Edits to a minibinder against a Sinomicrobium GRAM domain-containing protein

The target was a GRAM domain-containing protein from Sinomicrobium.

Target sequence: MLLCASRNEIGNKKKIEKIVGKPCTIADRVKIGGVHSPEMDIISSSVKLHNLIILNKSHSTSCTLELRPGGIILRFFAAMNKYMFLIPYYKLSIHKINTSIYAIHKDDYHVNIDVRNEAGRDFIKKILKSKSDSYPTFIDDL

Starting binder sequence: SKISWKQLFRIFQALLEYEEENGARDNKENMATLRGIKKLVKAAAAKTTNPEGRKAFKRMLGAIEDLIAERQ

Modelled complex:
Amino acid sequence: MLLCASRNEIGNKKKIEKIVGKPCTIADRVKIGGVHSPEMDIISSSVKLHNLIILNKSHSTSCTLELRPGGIILRFFAAMNKYMFLIPYYKLSIHKINTSIYAIHKDDYHVNIDVRNEAGRDFIKKILKSKSDSYPTFIDDL
Amino acid sequence: SKISWKQLFRIFQALLEYEEENGARDNKENMATLRGIKKLVKAAAAKTTNPEGRKAFKRMLGAIEDLIAERQ
């Protein structure tokens, strides 16, 4: 789900928490070692997002990722607005294009992100571990 | 080398107390608390030579820096 930041913070909070969960607890944050990524760059995106993200820029758009118990939030600034792209883990797919560029998918949407450096790559590893850990044991218990 | 389990526990307990109480305090008070805890983590990390202890304090520092950034 793509959300625009608005003055109706209560409505957005409920939508965010429904899709990706509440903010991580302190115990989770200590275990993970932080839930906010360094700055990264959106290099390209699926056509549905392209007009919002790319058309108003001569360069790539800066973004950050946030870990939640149920998914991730991609935050970026475009067209004078702050946006949040919410991706629950069961709809999330990440694959490496090269040493610095990763494709992040949700259904028909994707963004290609330059994670810039090892700190950014390490954050992608945190996401993949959190996605793997989020899967319930009922698959193994069946 | 040795790990300062007493300092790890003290710092983690302070973070849990912050988690319980932050909703009842204003942002200025909460920021002062987080900055105080950050000082404790940095001091403990500087004294620790054990690699596992350094990893633990680094993770705590990351968590605290997240919390500070969210309130700025």
């Amino acid at each position: 789900m793509l959300l625009c930041a608005s003055r109706n913070e209560i409505g957005n909070k409920k939508k965010i928490e429904k899709i990706v969960g509440k903010p991580c607890t302190i115990a989770d944050r200590v275990k993970i070692g932080g839930v906010h990524s360094p700055e990264m760059d959106i290099i390209s995106s699926s056509v549905k997002l392209h007009n919002l993200i790319i058309l108003n820029k001569s360069h790539s758009t800066s973004c950050t990722l946030e870990l939640r118990p149920g998914g991730i939030i991609l935050r970026f600034f475009a067209a004078m607005n702050k946006y949040m792209f919410l991706i629950p883990y069961y709809k999330l797919s990440i694959h490496k294009i090269n040493t610095s560029i990763y494709a992040i998918h949700k259904d028909d949407y994707h963004v290609n992100i330059d994670v810039r450096n090892e700190a950014g790559r390490d954050f992608i590893k945190k996401i993949l571990k959190s996605k793997s850990d989020s899967y319930p044991t009922f698959i193994d218990d069946l | 080398s040795k790990i300062s389990w007493k300092q790890l526990f003290r710092i983690f307990q302070a973070l849990l107390e912050y988690e319980e109480e932050n909703g009842a305090r204003d942002n200025k008070e909460n920021m002062a608390t987080l900055r105080g805890i950050k000082k404790l983590v940095k001091a403990a990390a500087a004294k620790t030579t054990n690699p596992e202890g350094r990893k633990a304090f680094k993770r705590m520092l990351g968590a605290i820096e997240d919390l500070i950034a969210e309130r700025q």

All structures described here, and every gain, loss or lack of change in binding, were computed rather than measured.

The first mutant, G62Q+A63M+E70Q, had sharply reduced predicted binding relative to the starting design, which remained the parent. It could not be placed reliably on the target, leaving only the old contacts as a guide. All three positions lay in the binder's third helix. G62 had grazed target G33 and G34, A63 had rested against target R29 and V30, and E70 had formed a salt bridge with target R29 and a hydrogen bond with target H36. Larger side chains at 62 and 63 may have crowded this close approach, while glutamine at 70 removed the charge needed for the salt bridge. These effects could not be separated.

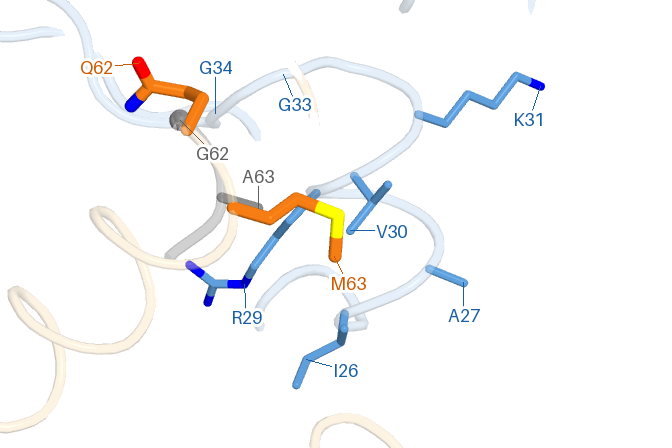
Binder edits A63M and G62Q are overlaid on the parent's pose near target R29, V30, G33 and G34, with old side chains in gray, new ones in orange and target residues in blue. Here and below, any dashes link polar atoms that lie close in one sampled model; some don't hold up in repeat predictions, and the text doesn't count them.

With R59K+D66G, also in the third helix, predicted binding was greatly reduced, and no dependable bound arrangement emerged. In the parent, binder R59 lay against target G33, while binder D66 contacted the target loop at G34, V35 and H36 and hydrogen-bonded to the V35 backbone. Lysine kept the positive charge at 59, but glycine left no side chain at 66. Giving up the loop contacts with nothing added elsewhere was one possible cause. The parent was kept.

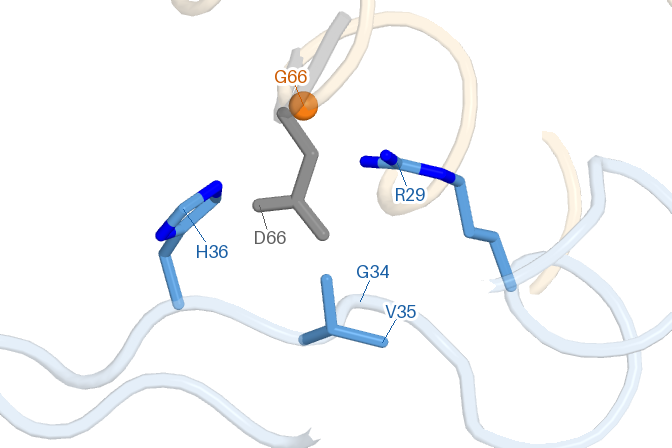
Binder edit D66G is overlaid on the parent's pose beside target R29, G34, V35 and H36.

Y18F+E19A+D66V strongly reduced predicted binding and was not carried forward. In the parent's first helix, Y18 and E19 had both touched target I26, and E19 had also made a hydrogen bond to its backbone. The edits removed the hydroxyl at 18, shortened residue 19 and replaced the aspartate at 66 with valine, whose side chain cannot hydrogen-bond. Both helices may therefore have lost some hold on the target, although the mutant's position was too uncertain to show new contacts.

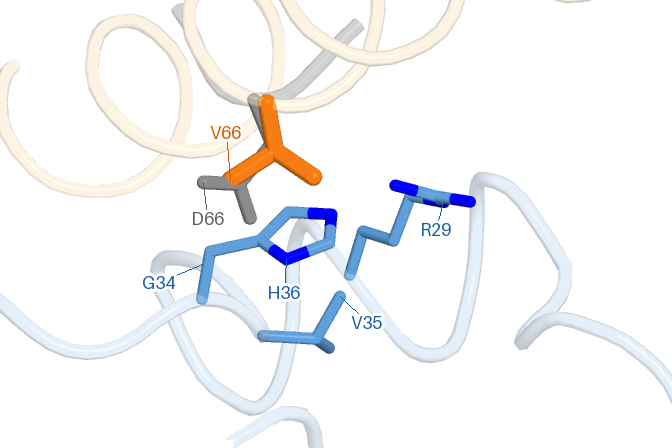
Binder edit D66V is superimposed on the parent's pose with target R29, G34, V35 and H36.

Predicted binding of R59N+D66S+E70Q was also much reduced, so the starting design stayed as the parent. The three original side chains had run along the target loop from G33 to H36, with binder E70 also pairing with target R29. Their replacements were polar but uncharged, and two were shorter. No reliable complex was obtained. E70Q was shared with the first mutant, which suggested that the salt bridge mattered, but in neither case was it tested alone.

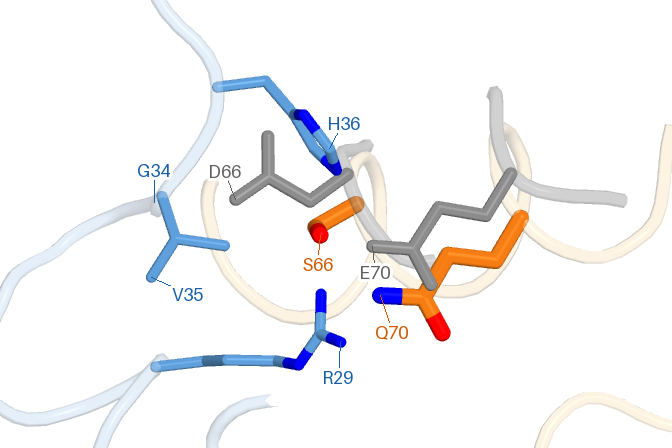
Binder edits D66S and E70Q are placed on the parent's pose next to target R29, G34, V35 and H36.

The mutant E17I+E19W+D66G showed greatly improved predicted binding and became the parent. In the first helix, E17 had made no consistent target contact, whereas I17 packed against target I26, pairing two branched hydrocarbon side chains. Position 19 went the other way: the contacts of E19 with target I26 disappeared, including the hydrogen bond, and the tryptophan found no regular partner. In the third helix, G66 only brushed target H36.

The binder also shifted on the target. Binder F12 left target A27 and V30, and binder L15 left target I26. In exchange, binder F9 and M60 met target V30, and binder E20 met target I26. The gain plausibly came from a better fit around these two hydrophobic target residues, though no single edit could be credited. Because D66G had earlier been part of a large loss, the value of the aspartate appeared to depend on the rest of the interface.

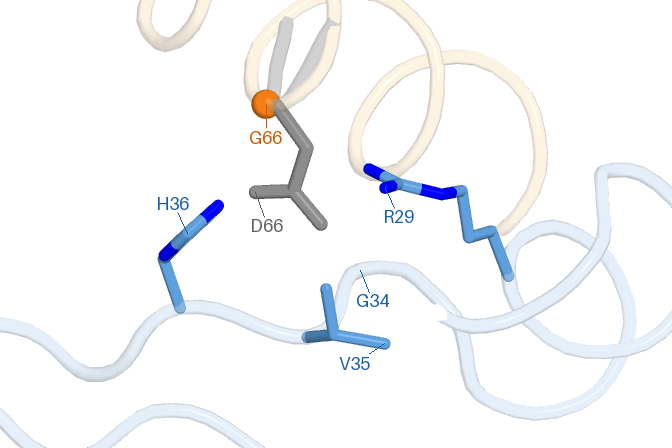
Binder edit D66G is shown with target R29, G34, V35 and H36.

For Q13H+E70D, predicted binding was heavily reduced against the new parent, and both edits were dropped. Binder Q13, in the first helix, had lightly touched target I26, A27 and V30, while histidine made no lasting contact. D70 kept the salt bridge to target R29 and the hydrogen bond to target H36, and still lay near the like-charged target E66, but no longer packed against H36. Binder F9 and I17 lost their contacts with target V30 and I26, respectively. Meanwhile, binder W19 reached target I26, and binder E20 touched target T25 and hydrogen-bonded to the I26 backbone. Aspartate is one methylene shorter than glutamate, so preserving the salt bridge may have pulled the binder out of its hydrophobic fit, although the histidine could also have been responsible.

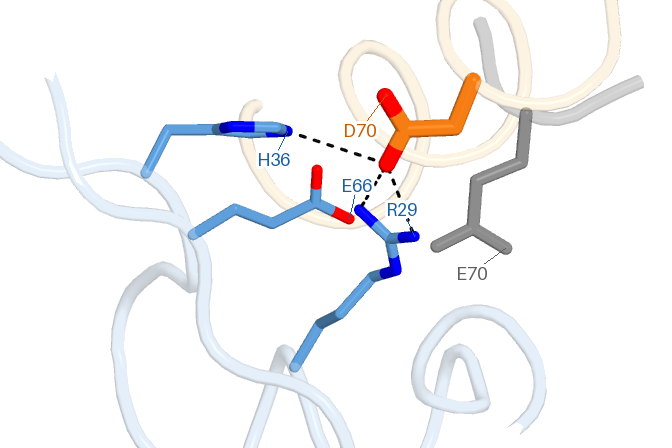
Binder edit E70D is shown near target R29, H36 and E66, with the parent laid onto the mutant's pose.

R59K+A69L improved predicted binding, and this mutant took over as the parent. Both edits were in the third helix. K59 lay against target G33 just as arginine had. A69 had made no persistent contact, but the longer leucine reached target H36, offering a nonpolar surface to the imidazole ring. That added contact was the likelier source of the gain, though the edits were not tested apart. The parent now carried both R59K and D66G, the very pair that had greatly reduced predicted binding in the starting design.

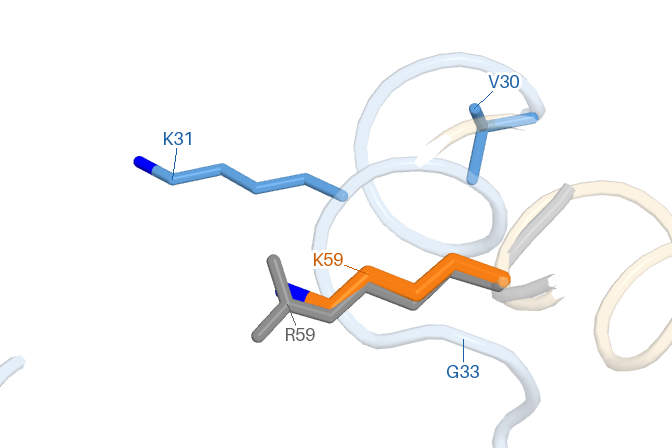
Binder edit R59K appears beside target V30, K31 and G33.

In F12Y+Q13M, a pair of first-helix edits, predicted binding was reduced, and the parent was retained. Neither phenylalanine nor tyrosine at 12 engaged the target consistently. Methionine turned the light touch of Q13 into packing against target I26, A27 and V30, and binder E20 gained a hydrogen bond to the I26 backbone. However, binder I17 lost its contact with target I26. That loss may have outweighed the additions, or the tyrosine may have had an effect that the target contacts did not reveal.

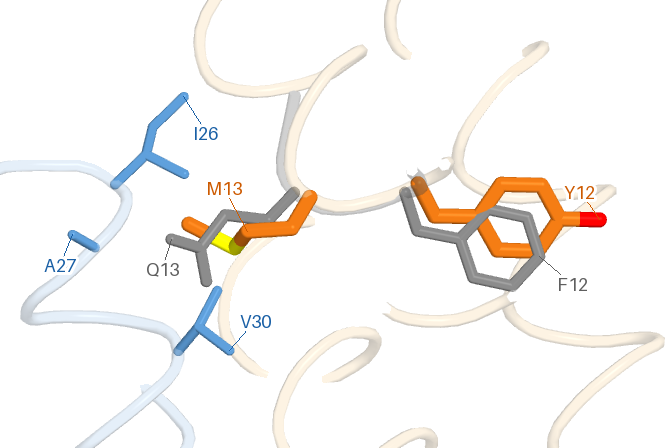
Binder edits Q13M and F12Y are shown with target I26, A27 and V30.

Q13M+E65D left predicted binding essentially unchanged and was not adopted. Here M13 contacted target A27 and V30 but not I26, and binder I17 stayed engaged. Position 65, in the third helix, had no stable target contact with either acidic residue. Methionine at 13 thus seemed tolerated without being useful, which pointed to F12Y, alone or together with the methionine, as the cause of the preceding loss.

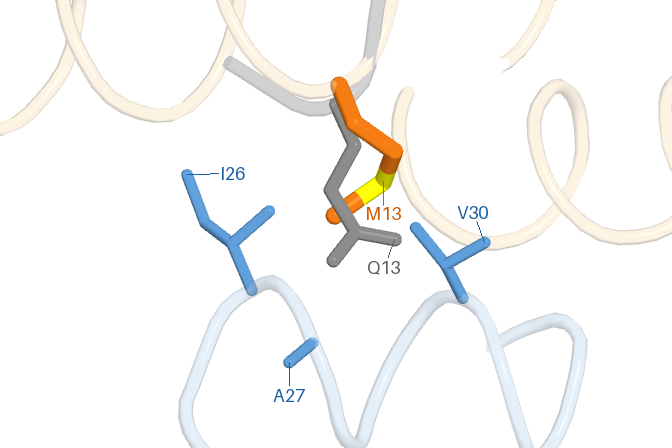
Binder edit Q13M is drawn alongside target I26, A27 and V30.

The third-helix mutant K59R+A63D+L67F had severely reduced predicted binding and was discarded. Its placement on the target was unresolved. K59R merely restored a residue that had previously contacted target G33, so the other edits were the more probable causes. Binder A63 had sat against target R29 and V30, and binder L67 against target I26 and R29. Although an aspartate might seem a good partner for R29, at 63 it would put a charge into a snug site beside a valine. The rigid ring at 67 may also have fitted poorly in the space used by leucine.

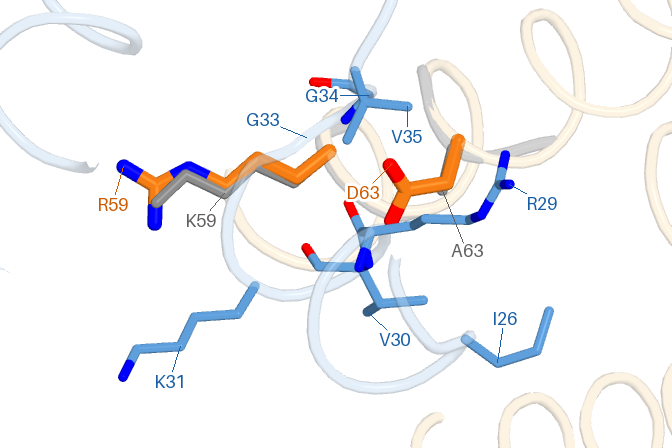
Binder edits A63D and K59R are overlaid on the parent's pose near target R29, V30, K31 and G33.

Predicted binding was about the same with I3R+E20D, and the parent stood. Position 3, in a binder loop, had no regular target contact before or after the edit. In the first helix, D20 touched target I26 as glutamate had. A contact between binder L16 and target I26 was lost without evident cost, perhaps because other side chains still surrounded that residue.

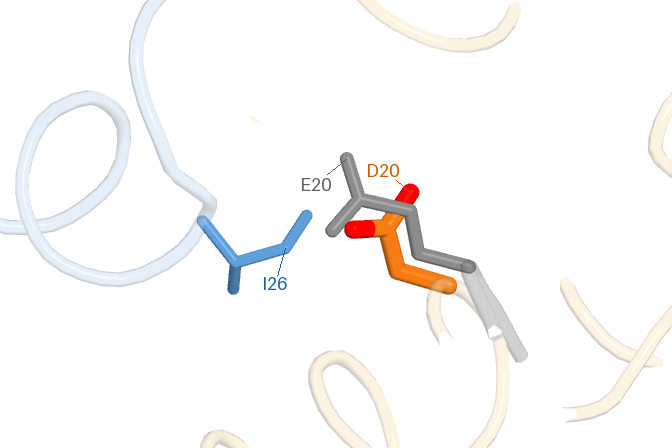
Binder edit E20D is shown next to target I26.

I11T+E21K+K55L likewise produced no appreciable change in predicted binding and was set aside. Positions 11 and 21 lay in the binder's first helix and position 55 in its third, and none engaged the target consistently in either design. This probably explained why even a charge reversal and exchanges between polar and nonpolar residues mattered so little.

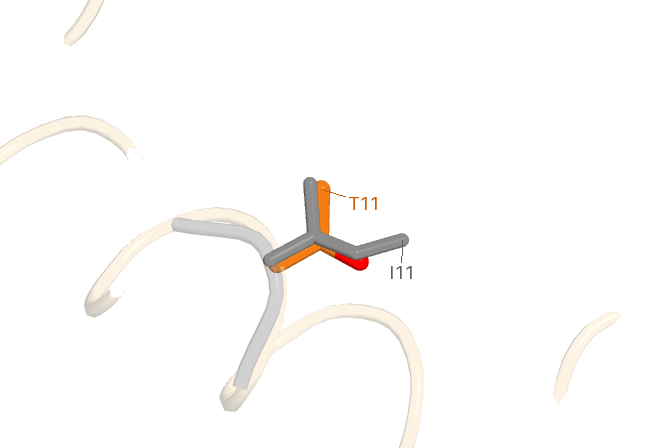
Binder edit I11T is shown with no target residue close enough to be drawn.

With R25K+A32M+A45K, predicted binding was effectively unchanged, and the parent was again kept. Binder residue 25 lay in a loop, and binder residues 32 and 45 in the second helix. Neither the old nor the new side chains made lasting target contacts, so the added bulk and charge apparently fell outside the interface.

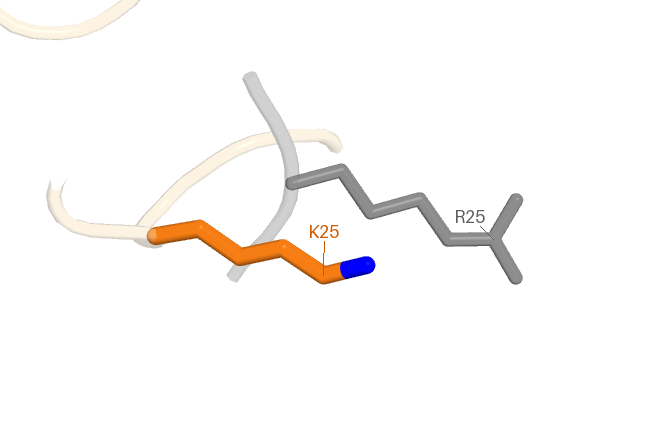
Binder edit R25K is shown with the parent laid onto the mutant's pose and no target residue within drawing range.

The mutant E20D+A44S roughly matched the parent in predicted binding and did not replace it. Serine at 44, in the second helix, stayed clear of the target as alanine had. D20 again contacted target I26, and binder L16 again lost its contact there. The repeated pattern suggested that either acidic residue could serve at position 20.

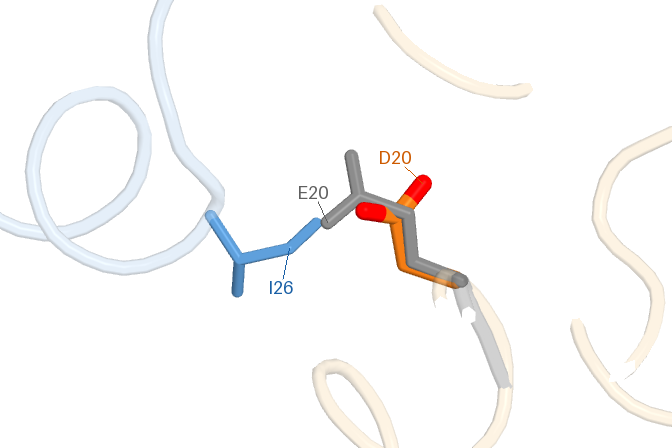
Binder edit E20D appears with target I26.

Combining two first-helix edits as Q13M+E20D left predicted binding about level, so neither was carried forward. M13 lay against target A27 and V30, where glutamine had made only glancing contact, and D20 maintained the contact with target I26. As before, extra nonpolar packing from position 13 brought no predicted benefit, and the contacts did not show why.

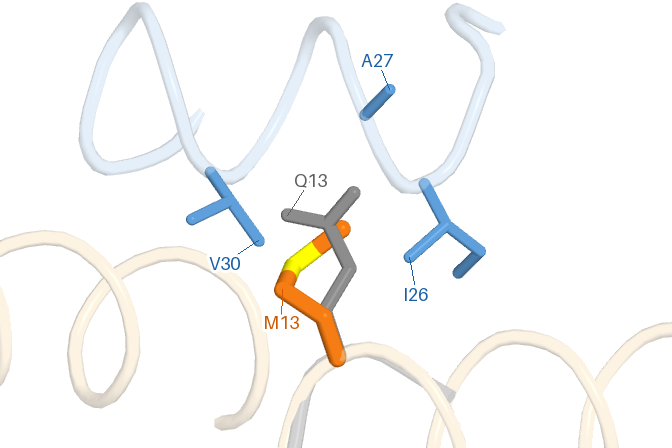
Binder edit Q13M is shown near target I26, A27 and V30.

L16W+E70H reduced predicted binding by a wide margin, and the parent remained in place. No trustworthy bound structure was obtained. Binder L16 had touched target I26, where the much larger tryptophan may have been hard to accommodate. Histidine at 70 removed a negative charge from the vicinity of target E66, but it could not replace the salt bridge to target R29. Any relief of repulsion was apparently too small to offset the combined cost of the edits.

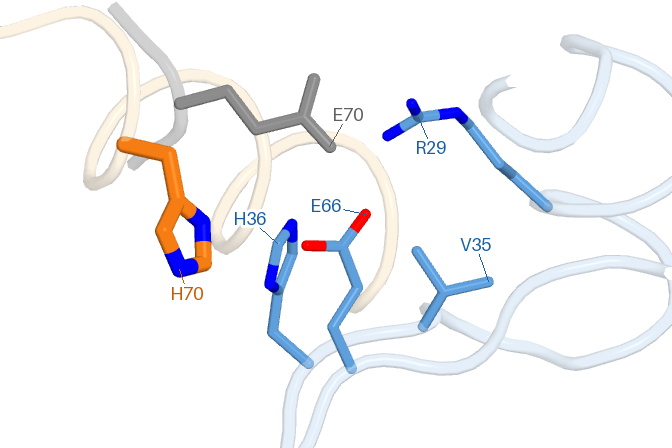
Binder edit E70H is superimposed on the parent's pose with target R29, V35, H36 and E66.

For L67I+L69F+E70M, all in the third helix, predicted binding was drastically reduced, and the edits were not kept. The mutant had no well-defined position on the target. In the parent, L67 had contacted target I26 and R29, L69 had covered target H36, and E70 had linked target R29 and H36. Methionine could supply neither the charge nor the hydrogen bonding of a carboxylate, while isoleucine and phenylalanine altered the shape of the neighbouring nonpolar surface. Loss of E70 was a plausible cause, but either leucine replacement could have contributed.

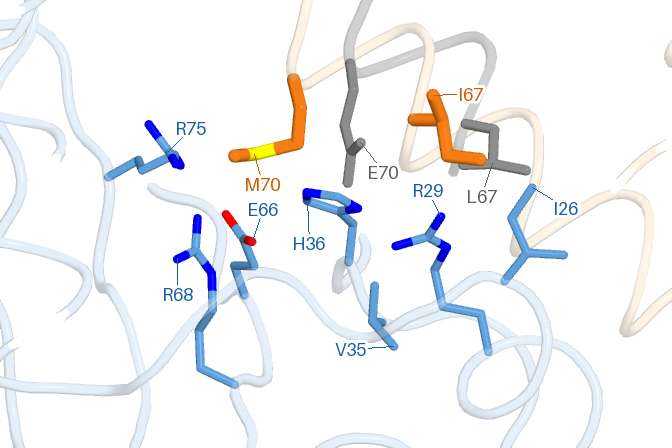
Binder edits E70M and L67I are shown among target residues including I26, R29, V35, H36 and E66.

The best design overall was therefore the last parent, E17I+E19W+R59K+D66G+A69L relative to the start. Its predicted binding was greatly improved over the starting design, and its interface was modelled with confidence.

Final binder sequence: SKISWKQLFRIFQALLIYWEENGARDNKENMATLRGIKKLVKAAAAKTTNPEGRKAFKKMLGAIEGLILERQ

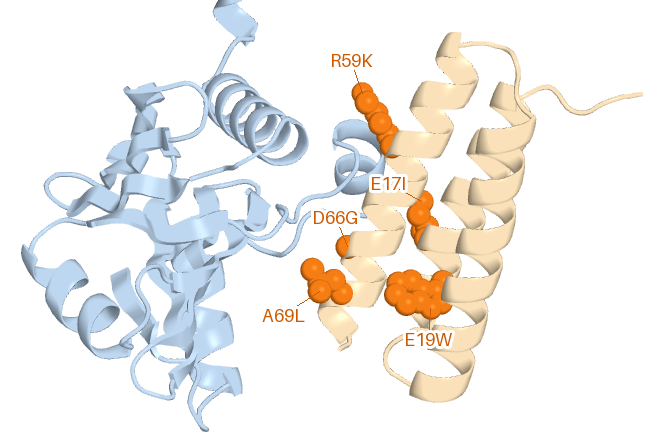
The whole final complex is shown with the target in pale blue, the binder in pale orange and the side chains that differ from the start as orange spheres.

Taken together, the predictions favored a binder that covered target I26 and V30 with mostly nonpolar side chains from two helices. Binder L16, I17 and L67 surrounded target I26, joined by an acidic residue at 20 that could be glutamate or aspartate, while binder F9, M60 and A63 met target V30. Along the adjoining target loop, the preferred combination was lysine at 59 against target G33, leucine at 69 against target H36, and glycine at 66, which was favored only alongside I17 and W19. The predictions also favored glutamate at 70, with the charge to pair with target R29 and the length to both pack against and hydrogen-bond to target H36. Every mutant that replaced it, even with aspartate, had greatly reduced predicted binding, although each carried other edits.

With the same caution about combined edits, the predictions argued against bulky or charged residues at binder position 63, tryptophan at 16, replacement of the leucine at 67, and changes that drew I17 away from target I26. Extra packing from position 13 and edits confined to positions away from the interface offered no predicted gain.